Client: The target is the HigA family addiction module antidote protein from bacteria: MIHEPLHPGEIIKELCINATGLTVTQVAKKLGVDRTTFSRLINGHAGISPEMAVRLSIALETPAAMWMNLQRDFDLYKAEKRRKKLRVEKITQAAA
The starting binder is a nanobody, and both chains are numbered straight along the sequence shown: EVQLVESGGGLVQAGGSLRLSCVASGIGANLDFMAWYRQPPGNERDWVATIIKNTLEYADSVKGRFTVSRDNAKNTLYLQMNSLEPEDTATYYCWDFLTGIWGQGTLVTVSS

Computed backbone of the complex, before any changes:
């Protein structure tokens, strides 16, 4: 099924806010970050950094790799949408 | 109280396929925040895949070979495993993020 991925911040919002009933301020405190830092993340104005992935992994008992994979897949999806607009030539014939 | 029961494990040759099921039961059971983990013999549990609402994510080692799906009418989460390799041998567990509840596990053995 073709599916446009949500920004990773929306996924965090679903799990940390919508599913728990906690406020943005409460979750930021639990993550040990500024409210503004967390707000930017869940509103799609920042991505998941490696440090944030570790913080989420501790707070939610999830692997940090899961969070980094979510961010990677989102970033690649966005970049691939622009594939036809990229001006790139092959470097080698063995690249296949 | 939510309970999770996995099934579908067994012995399969390398290159083969299996589909695992995780049936959730109990009042309030839903499949919006679930994961699959596996524990190879003598090792720690490793993350395999996650479903959060309609977003899926996989460990790099299984991406492209394993697919998570669910049937909300049956309260069942599935793990379709294709192109199985001996290193996929493990007990597979489903896990509910919100309740912290694990299933009992189902053993998958992949022979070379």
Consultant: Every structure and binding outcome discussed here is computed by a model, not measured in an experiment.

Client: Take the first candidate, which pairs T50I in CDR2 with L98M in CDR3. Does T50I with L98M reduce the binder's predicted affinity for the target?

Consultant: Yes, it is predicted to reduce it by a large margin, so the starting design stays as the reference. In the reference, the binder's Thr50 packs against the target's Met66, and the binder's Leu98 against the target's Ala19. Ile50 keeps Met66 and adds Leu70, while Met98 still reaches Ala19. The loss shows up next door: the binder's Glu57 gives up its salt bridge with the target's Arg72. The bulkier Ile50 may disturb that neighbouring charge pair, but the two edits came together and neither can be blamed alone.

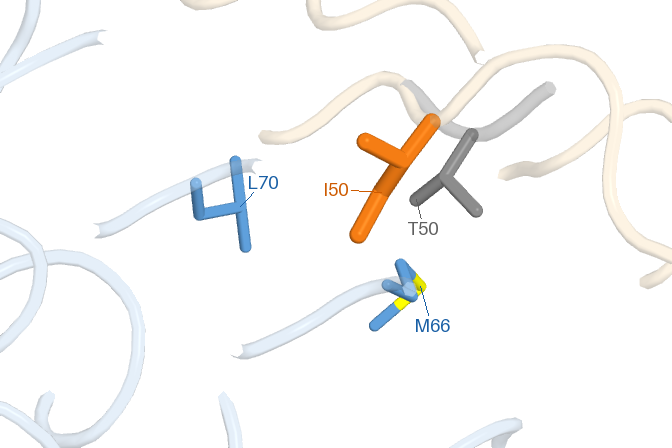
T50I in close-up, with the old side chain in gray, the new one in orange and the target's Met66 and Leu70 in blue. Only one of the repeated predictions is pictured each time, with dashes for its possible hydrogen bonds; the text goes by what most predictions agree on, which may be fewer bonds.

Client: Next, two CDR2 edits, I52P and E57W. Would the I52P and E57W variant hurt the binder's grip on the target?

Consultant: Yes, the model expects it to weaken binding severely, and the reference is unchanged. The binder's Ile52 packs on the target's Ile11. Its Glu57 lies along the target's Asn69 and Leu70 and pairs with Arg72, though it also sits near Asp73, which carries the same negative charge. The variant's predicted pose is too uncertain to read new contacts from. One plausible factor is that proline stiffens the loop and tryptophan discards the charge that Arg72 was pairing with, but the edits are not separated.

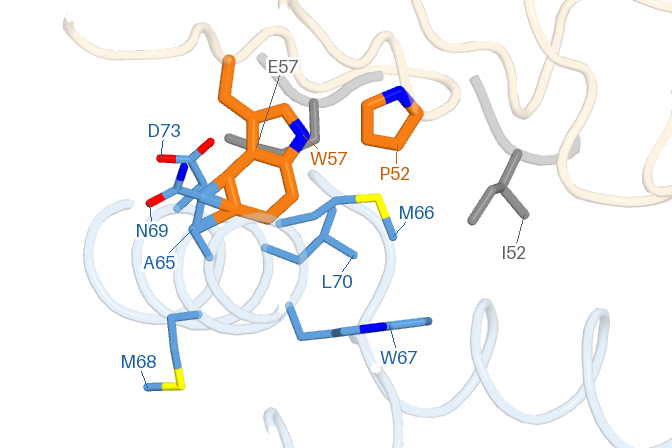
I52P and E57W in close-up, among target residues Ala65 to Leu70 and Asp73.

Client: I'm tempted to drop K53R, in CDR2, together with L98A, in CDR3, from the panel. Would that mean missing a better binder?

Consultant: No, drop it; predicted binding declines sharply and the reference stands. The binder's Lys53 forms a salt bridge with the target's Glu14, and Leu98 packs on Ala19. The model does not settle on a trustworthy pose for the variant, so the fate of those contacts is unknown. Arginine keeps the positive charge, whereas alanine removes most of a greasy side chain. That loss of bulk may contribute, but the pairing leaves the cause open.

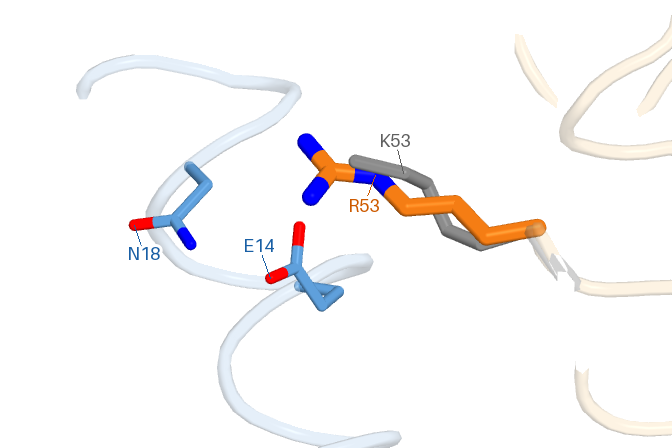
K53R laid onto the earlier design's pose, with the target's Glu14 and Asn18.

Client: Now a single CDR3 edit, F97M. Does F97M reduce the binder's affinity for the target?

Consultant: No, it is predicted to leave affinity about as it is, so the edit is not carried forward. The binder's Phe97 packs against the target's Leu15, Thr62 and Met66. Met97 keeps Leu15 and Met66, and the binder's Trp95 now covers Thr62. Methionine is also large and nonpolar, which probably lets it fill much the same greasy space. Some modelled contacts elsewhere disappear, including the binder's Lys53 pairing with Glu14 and Asp60 pairing with Arg72, yet the overall prediction barely shifts.

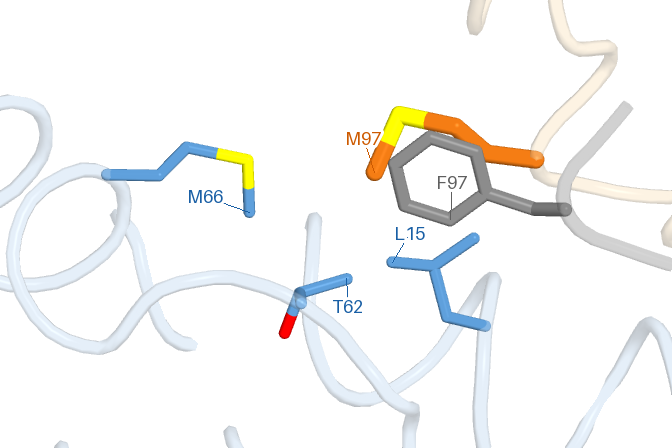
F97M in close-up, with the target's Leu15, Thr62 and Met66.

Client: The next candidate carries L56S and E57T, side by side in CDR2. Would the L56S and E57T variant hurt the binder's grip on the target?

Consultant: No, it is predicted to improve it, and both edits are carried forward into a new reference. The binder's Leu56 had no steady partner, and Ser56 only brushes the target's Asp73. The clearer change is at position 57. Glu57 paired with the target's Arg72 but also faced the like charge of Asp73; Thr57 gives up that pairing, keeps its packing on Leu70 and hydrogen-bonds to Asp73. Relief from the repulsion is a likely reason. Nearby, the binder's Thr55 side chain gains a hydrogen bond to the backbone of Leu6, and Lys53 now packs on Leu6. The edits came as a pair, so the credit stays shared.

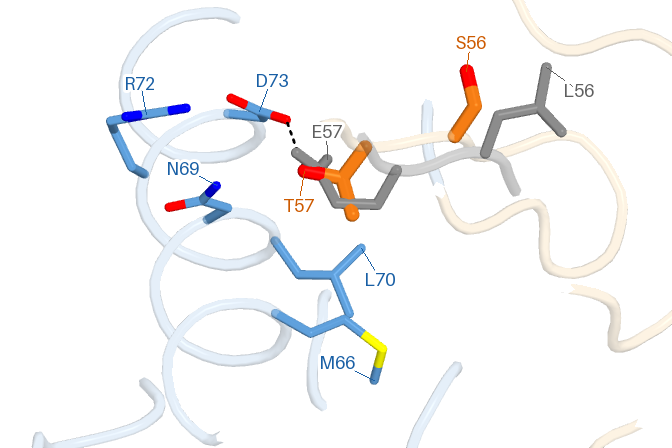
L56S and E57T in close-up, with the target's Met66, Asn69, Leu70, Arg72 and Asp73.

Client: With Ser56 and Thr57 now in the reference, I'm tempted to drop K53R with Y58W, both in CDR2, from the panel. Would that mean missing a better binder?

Consultant: No, drop it; the predicted loss is large, and the reference holds. The binder's Lys53 packs on the target's Leu6 and Glu14 and forms a salt bridge with Glu14, while the backbone of Tyr58 hydrogen-bonds to Asn69. Arg53 keeps only Leu6, and Trp58 has no steady contact with the target. Arginine carries the same charge but is bulkier, so it may not settle beside Glu14 in the same way. Which of the two edits costs more cannot be told.

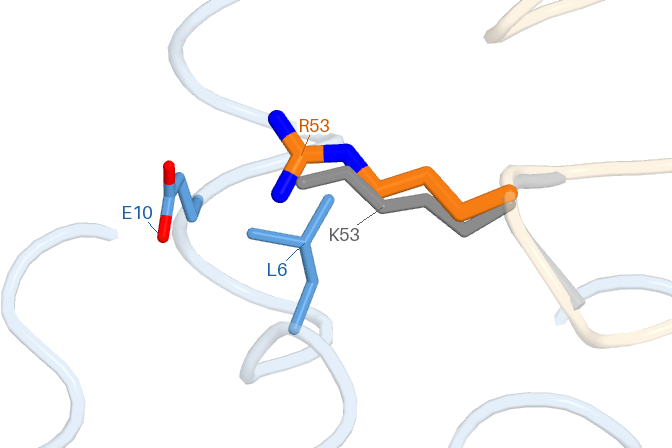
K53R with the old binder laid onto the new pose, beside the target's Leu6 and Glu10.

Client: This one joins T57S in CDR2 to F97W in CDR3. Does T57S with F97W reduce the binder's affinity for the target?

Consultant: Yes, the model puts affinity far lower, so neither edit is kept. Ser57 still packs on the target's Leu70 but loses the hydrogen bond that Thr57 made to Asp73. At position 97, Trp keeps Leu15, gives up Thr62 and Met66, and picks up Ala19 and Leu60, including a hydrogen bond to the backbone of Leu60. Tryptophan is larger than phenylalanine and may be too big for the same site. That remains a guess, because the serine edit came with it.

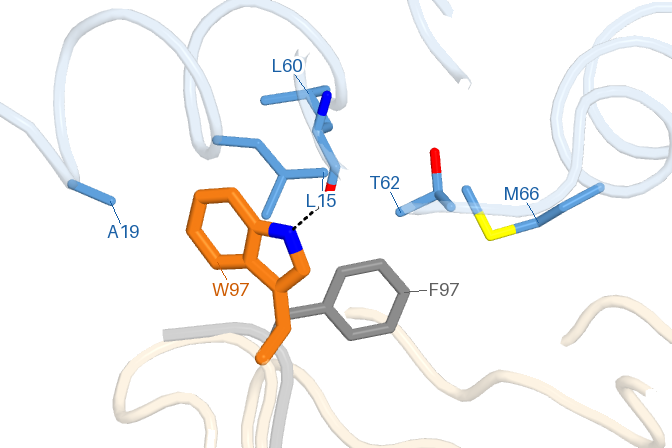
F97W in close-up, with the target's Leu15, Ala19, Leu60, Thr62 and Met66.

Client: Two more CDR2 edits come together: T55N and T57E. Would the T55N and T57E variant hurt the binder's grip on the target?

Consultant: Yes, it is predicted to weaken binding heavily, and the reference remains. The binder's Thr55 side chain hydrogen-bonds to the backbone of the target's Leu6 and packs on Ile11; Thr57 packs on Leu70 and hydrogen-bonds to Asp73. No reliable pose emerges for the variant, so its contacts cannot be described. Glu57 would return a negative charge to the neighbourhood of the target's Asp73, a reasonable suspect, though Asn55 may share the blame.

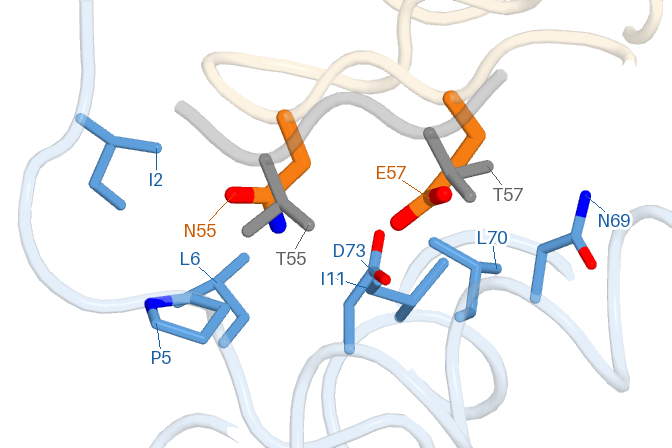
T55N and T57E in close-up, with the target's Ile2, Pro5, Leu6, Ile11, Asn69, Leu70 and Asp73.

Client: I'm tempted to drop I52T, in CDR2, combined with F97E, in CDR3, from the panel. Would that mean missing a better binder?

Consultant: No, drop it; binding is expected to fall a long way, and the reference is untouched. The binder's Ile52 packs on the target's Ile11, and Phe97 sits against Leu15, Thr62 and Met66. The modelled pose of the variant is too doubtful to show what replaces them. Both edits make a nonpolar side chain polar, and glutamate adds a charge where the partners are mostly greasy. Burying that charge is probably costly, although the effect of Thr52 is not isolated.

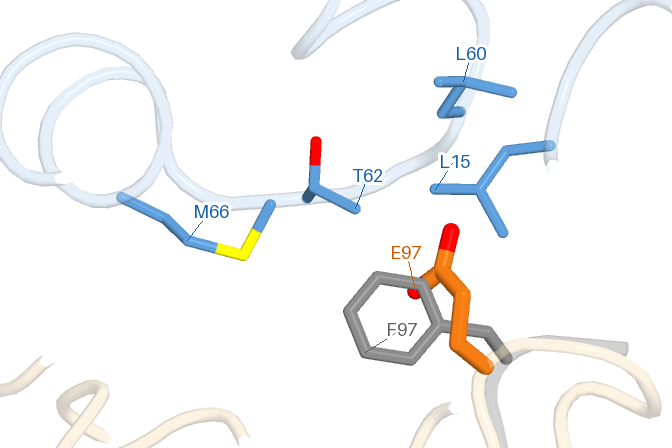
F97E in close-up, with the target's Leu15, Leu60, Thr62 and Met66.

Client: Here is a single CDR2 edit, T55Q. Does T55Q reduce the binder's affinity for the target?

Consultant: Yes, a plain reduction is predicted, and Thr55 stays. Gln55 keeps the side-chain hydrogen bond to the backbone of the target's Leu6, but trades packing on Ile11 for packing on Pro5. Around it, the binder's Thr57 switches its hydrogen bond from Asp73 to Asn69, and Asp60 loses its salt bridge with Arg72. The longer glutamine probably fits less neatly than the compact threonine, and the changes around it are consistent with that.

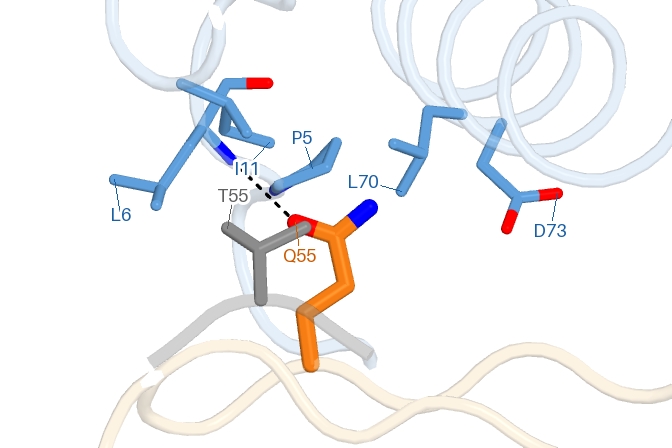
T55Q in close-up, with the target's Pro5, Leu6, Ile11, Leu70 and Asp73.

Client: At the far end of CDR2 sits A59M. Would the A59M variant hurt the binder's grip on the target?

Consultant: No, binding is predicted to hold steady, and the reference keeps Ala59. The binder's Ala59 makes only glancing contact with the target's Asn69, and Met59 does no more. The added nonpolar bulk seems to find nothing to pack against, which would explain why so large a change in size matters so little.

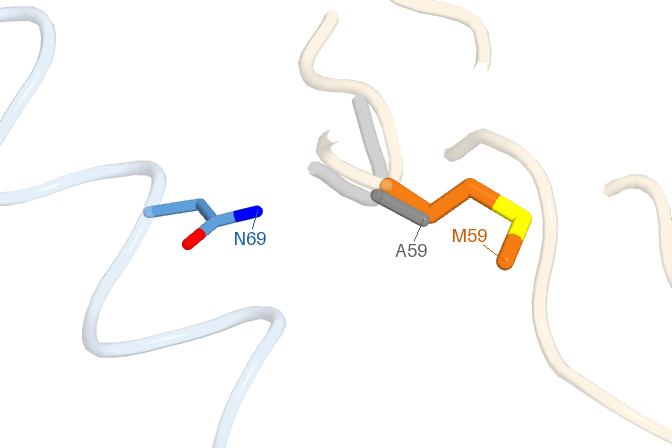
A59M in close-up, with the target's Asn69.

Client: Then there is a different side chain at the same place, A59L. I'm tempted to drop it from the panel. Would that mean missing a better binder?

Consultant: No, it is predicted to bind about the same, and it is not carried forward. Leu59 again only grazes the target's Asn69, as Ala59 does. A branched greasy side chain probably gains no more here than a nonpolar one would on any surface that offers it no greasy partner.

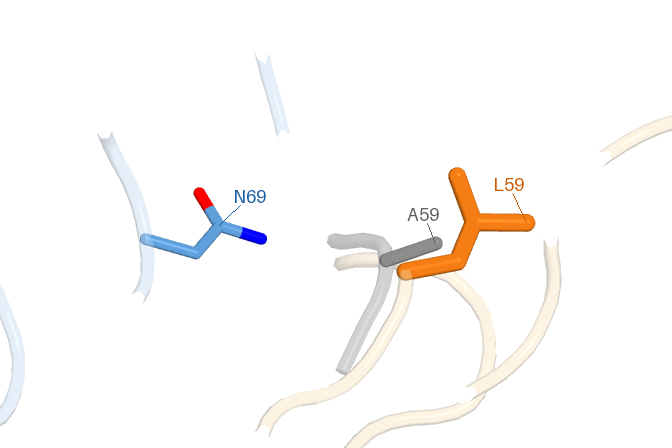
A59L in close-up, with the target's Asn69.

Client: The next candidate combines I52V in CDR2 with F97R in CDR3. Does I52V with F97R reduce the binder's affinity for the target?

Consultant: Yes, by a wide margin in the model, so the reference does not change. Val52 still packs on the target's Ile11, much as Ile52 does. Arg97 abandons Leu15, Thr62 and Met66; it packs on Leu60 instead and hydrogen-bonds to that residue's backbone. Swapping an aromatic ring for a positive charge likely suits this greasy patch badly. The valine edit looks mild by its contacts, but it was not tried alone.

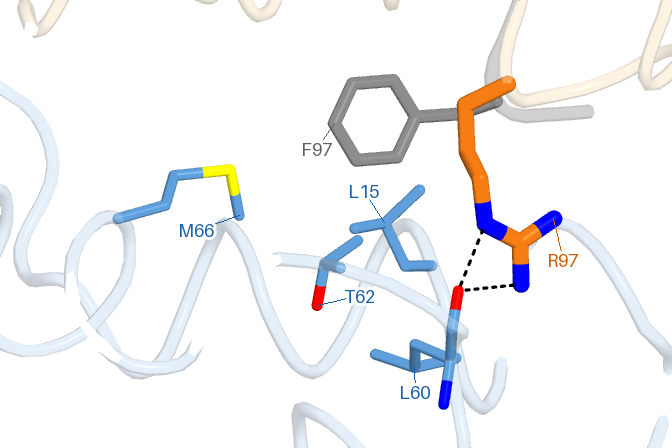
F97R in close-up, with the target's Leu15, Leu60, Thr62 and Met66.

Client: A subtler edit at that CDR3 position is F97Y, on its own. Would the F97Y variant hurt the binder's grip on the target?

Consultant: Yes, the model expects much weaker binding, and Phe97 stays. Tyr97 retains the target's Thr62 but loses Leu15 and Met66. Meanwhile the binder's Trp47 picks up Ala65, and Lys53 lets go of Leu6. Tyrosine is phenylalanine plus a hydroxyl, so the likely problem is a polar group placed among nonpolar partners. Here the edit stands alone, so the predicted loss belongs to it.

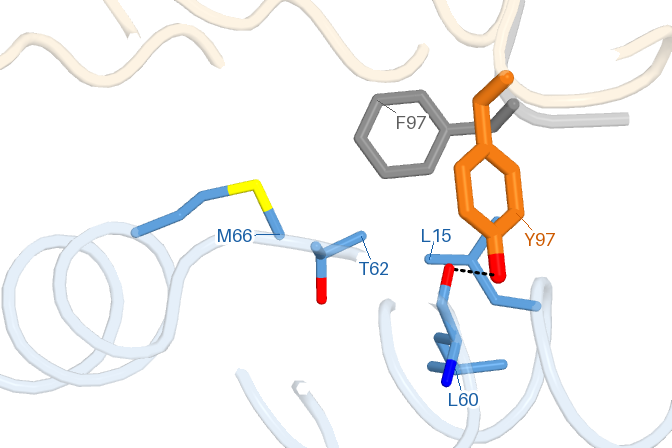
F97Y in close-up, with the target's Leu15, Leu60, Thr62 and Met66.

Client: Back in CDR2, K53S comes by itself. I'm tempted to drop K53S from the panel. Would that mean missing a better binder?

Consultant: No, drop it; predicted binding declines steeply, and the reference keeps Lys53. That lysine packs on the target's Leu6 and Glu14 and forms a salt bridge with Glu14. The variant has no dependable pose, so its own contacts stay unknown. Serine is short and uncharged, however, so it cannot form that salt bridge, and this probably accounts for at least part of the loss.

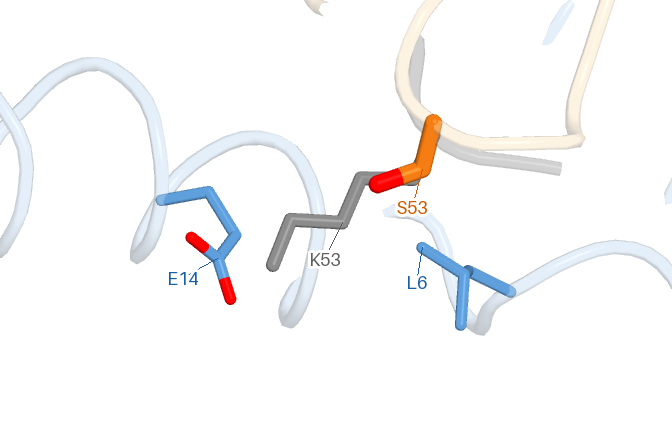
K53S in close-up, with the target's Leu6 and Glu14.

Client: Another single CDR2 edit is T55Y. Does T55Y reduce the binder's affinity for the target?

Consultant: Yes, the prediction is a plain reduction, and Thr55 is kept. The contacts alone would not suggest it. Tyr55 packs on the target's Leu6, Leu70 and Asp73, and hydrogen-bonds to Asp73 and to the backbone of Asn69 and Leu70. Against that, Thr55's contact with Ile11 and its hydrogen bond to the backbone of Leu6 are gone, and the binder's Thr57 loses both Leu70 and Asp73. The large ring may be displacing Thr57, but the contacts do not fully explain the result.

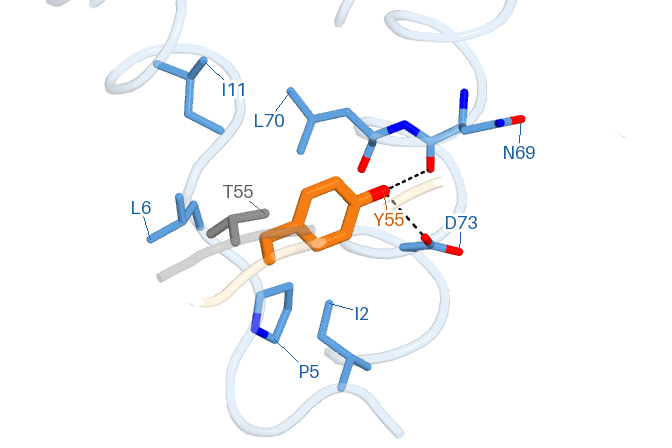
T55Y in close-up, with the target's Ile2, Pro5, Leu6, Ile11, Asn69, Leu70 and Asp73.

Client: Now T50N and I52G, both in CDR2. Would the T50N and I52G variant hurt the binder's grip on the target?

Consultant: Yes, it is predicted to weaken binding greatly, leaving the reference in place. The binder's Thr50 packs on the target's Met66 and Ile52 on Ile11. The variant's pose is not firm enough to trace either position. Glycine has no side chain with which to cover Ile11, and asparagine is more polar than threonine beside Met66. Either could plausibly hurt, and the pair does not say which does.

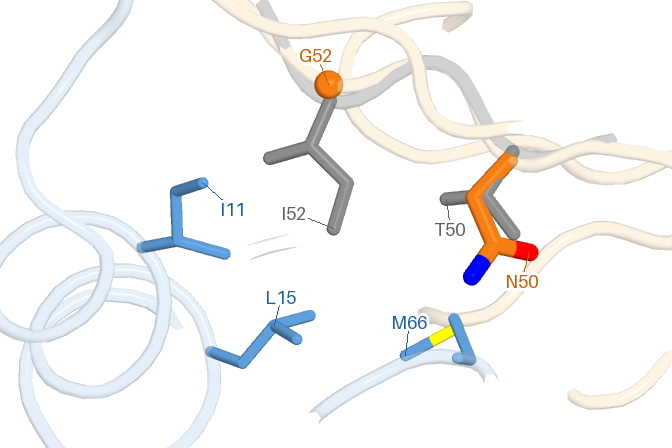
T50N and I52G laid onto the earlier design's pose, with the target's Ile11, Leu15 and Met66.

Client: In CDR3 there is G100R, alone. I'm tempted to drop G100R from the panel. Would that mean missing a better binder?

Consultant: Yes, keep it; it is predicted to bind better, and Arg100 is carried forward into the reference. The binder's Gly100 had no steady contact with the target. Arg100 packs on Leu60 and forms a salt bridge with Glu61. A positive side chain meeting a negative one is the likely source of the gain. The binder's Thr55 loses its packing on Ile11 in the new model, apparently a smaller matter. As a single edit, G100R can take the credit for the predicted improvement.

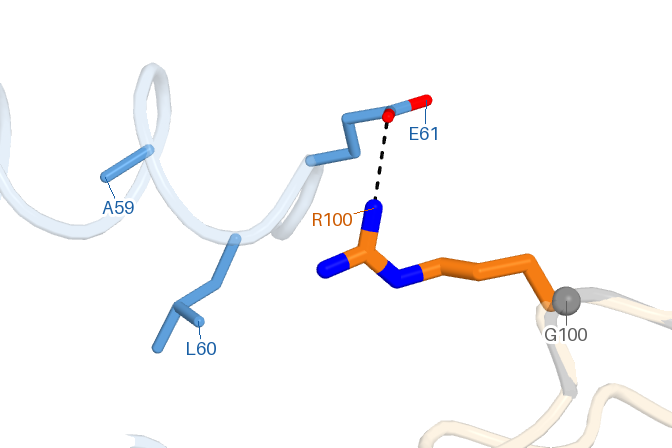
G100R in close-up, with the target's Ala59, Leu60 and Glu61.

Client: With Arg100 in the reference, consider T50V in CDR2 along with R100T in CDR3. Does T50V with R100T reduce the binder's affinity for the target?

Consultant: Yes, a plain reduction is predicted, and both edits are left out. Val50 packs on the target's Met66 just as Thr50 does. Thr100, by contrast, has no steady contact, so the packing on Leu60 and the salt bridge with Glu61 both vanish, while the binder's Thr55 regains Ile11. Threonine has no charge to offer Glu61, which probably matters most, though T50V was changed at the same time.

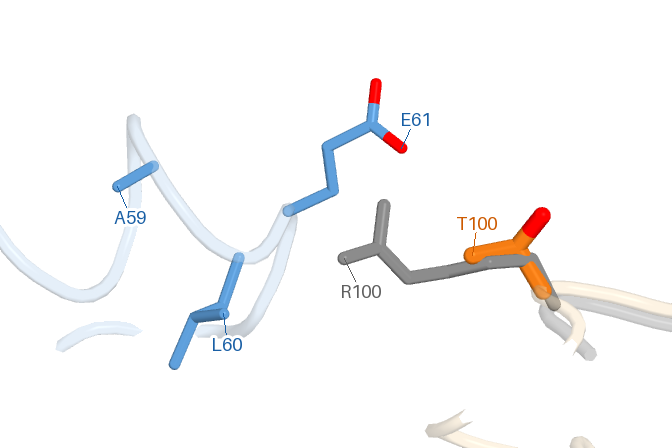
R100T in close-up, with the target's Ala59, Leu60 and Glu61.

Client: Which design is the overall best, and what is its sequence?

Consultant: It is the starting binder with L56S, E57T and G100R. It is predicted to bind far better than the start, with a confidently modelled interface, though whether it truly binds is unknown. The final sequence: EVQLVESGGGLVQAGGSLRLSCVASGIGANLDFMAWYRQPPGNERDWVATIIKNTSTYADSVKGRFTVSRDNAKNTLYLQMNSLEPEDTATYYCWDFLTRIWGQGTLVTVSS

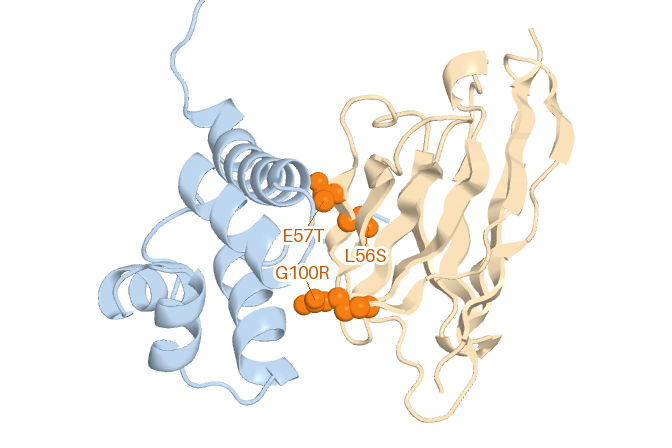
The whole final complex, with the target in pale blue, the binder in pale orange and the side chains that differ from the start as orange spheres.

Client: So what does this target want from a binder?

Consultant: The predictions favor a greasy centre with well-placed polar and charged contacts around it. At the centre is the binder's position 97, facing the target's Leu15, Thr62 and Met66. It favors a large, nonpolar side chain: Phe serves, and Met does about as well. Tyr alone is costly, and Trp, Glu and Arg all appear in poor candidates, though each had a companion edit.

Position 53 favors Lys, near the target's Glu14 and Leu6. Ser alone is predicted to lose heavily; Arg did badly twice, but never alone. Position 100 favors Arg, which can pair with the target's Glu61, where Gly makes no steady contact.

Position 55 favors the small, hydrogen-bonding Thr near Leu6, since Gln and Tyr each weaken predicted binding. Position 57 seems to favor Thr, which can hydrogen-bond to the target's Asp73 without adding negative charge, but its gain arrived together with Ser56, so that lesson is less certain.

Position 52 probably wants to keep Ile against the target's Ile11. Every replacement there fell far behind, yet always with a second edit. Positions 50 and 98 are similarly unresolved. Position 59 tolerates Ala, Met or Leu with little predicted effect, so extra bulk there buys nothing.

The things to avoid are polar or charged groups at position 97, loss of the positive charge at 53 or 100, and negative charge near Asp73. It is also unwise to judge a candidate by its number of contacts: Tyr55 gains several and is still predicted to bind worse.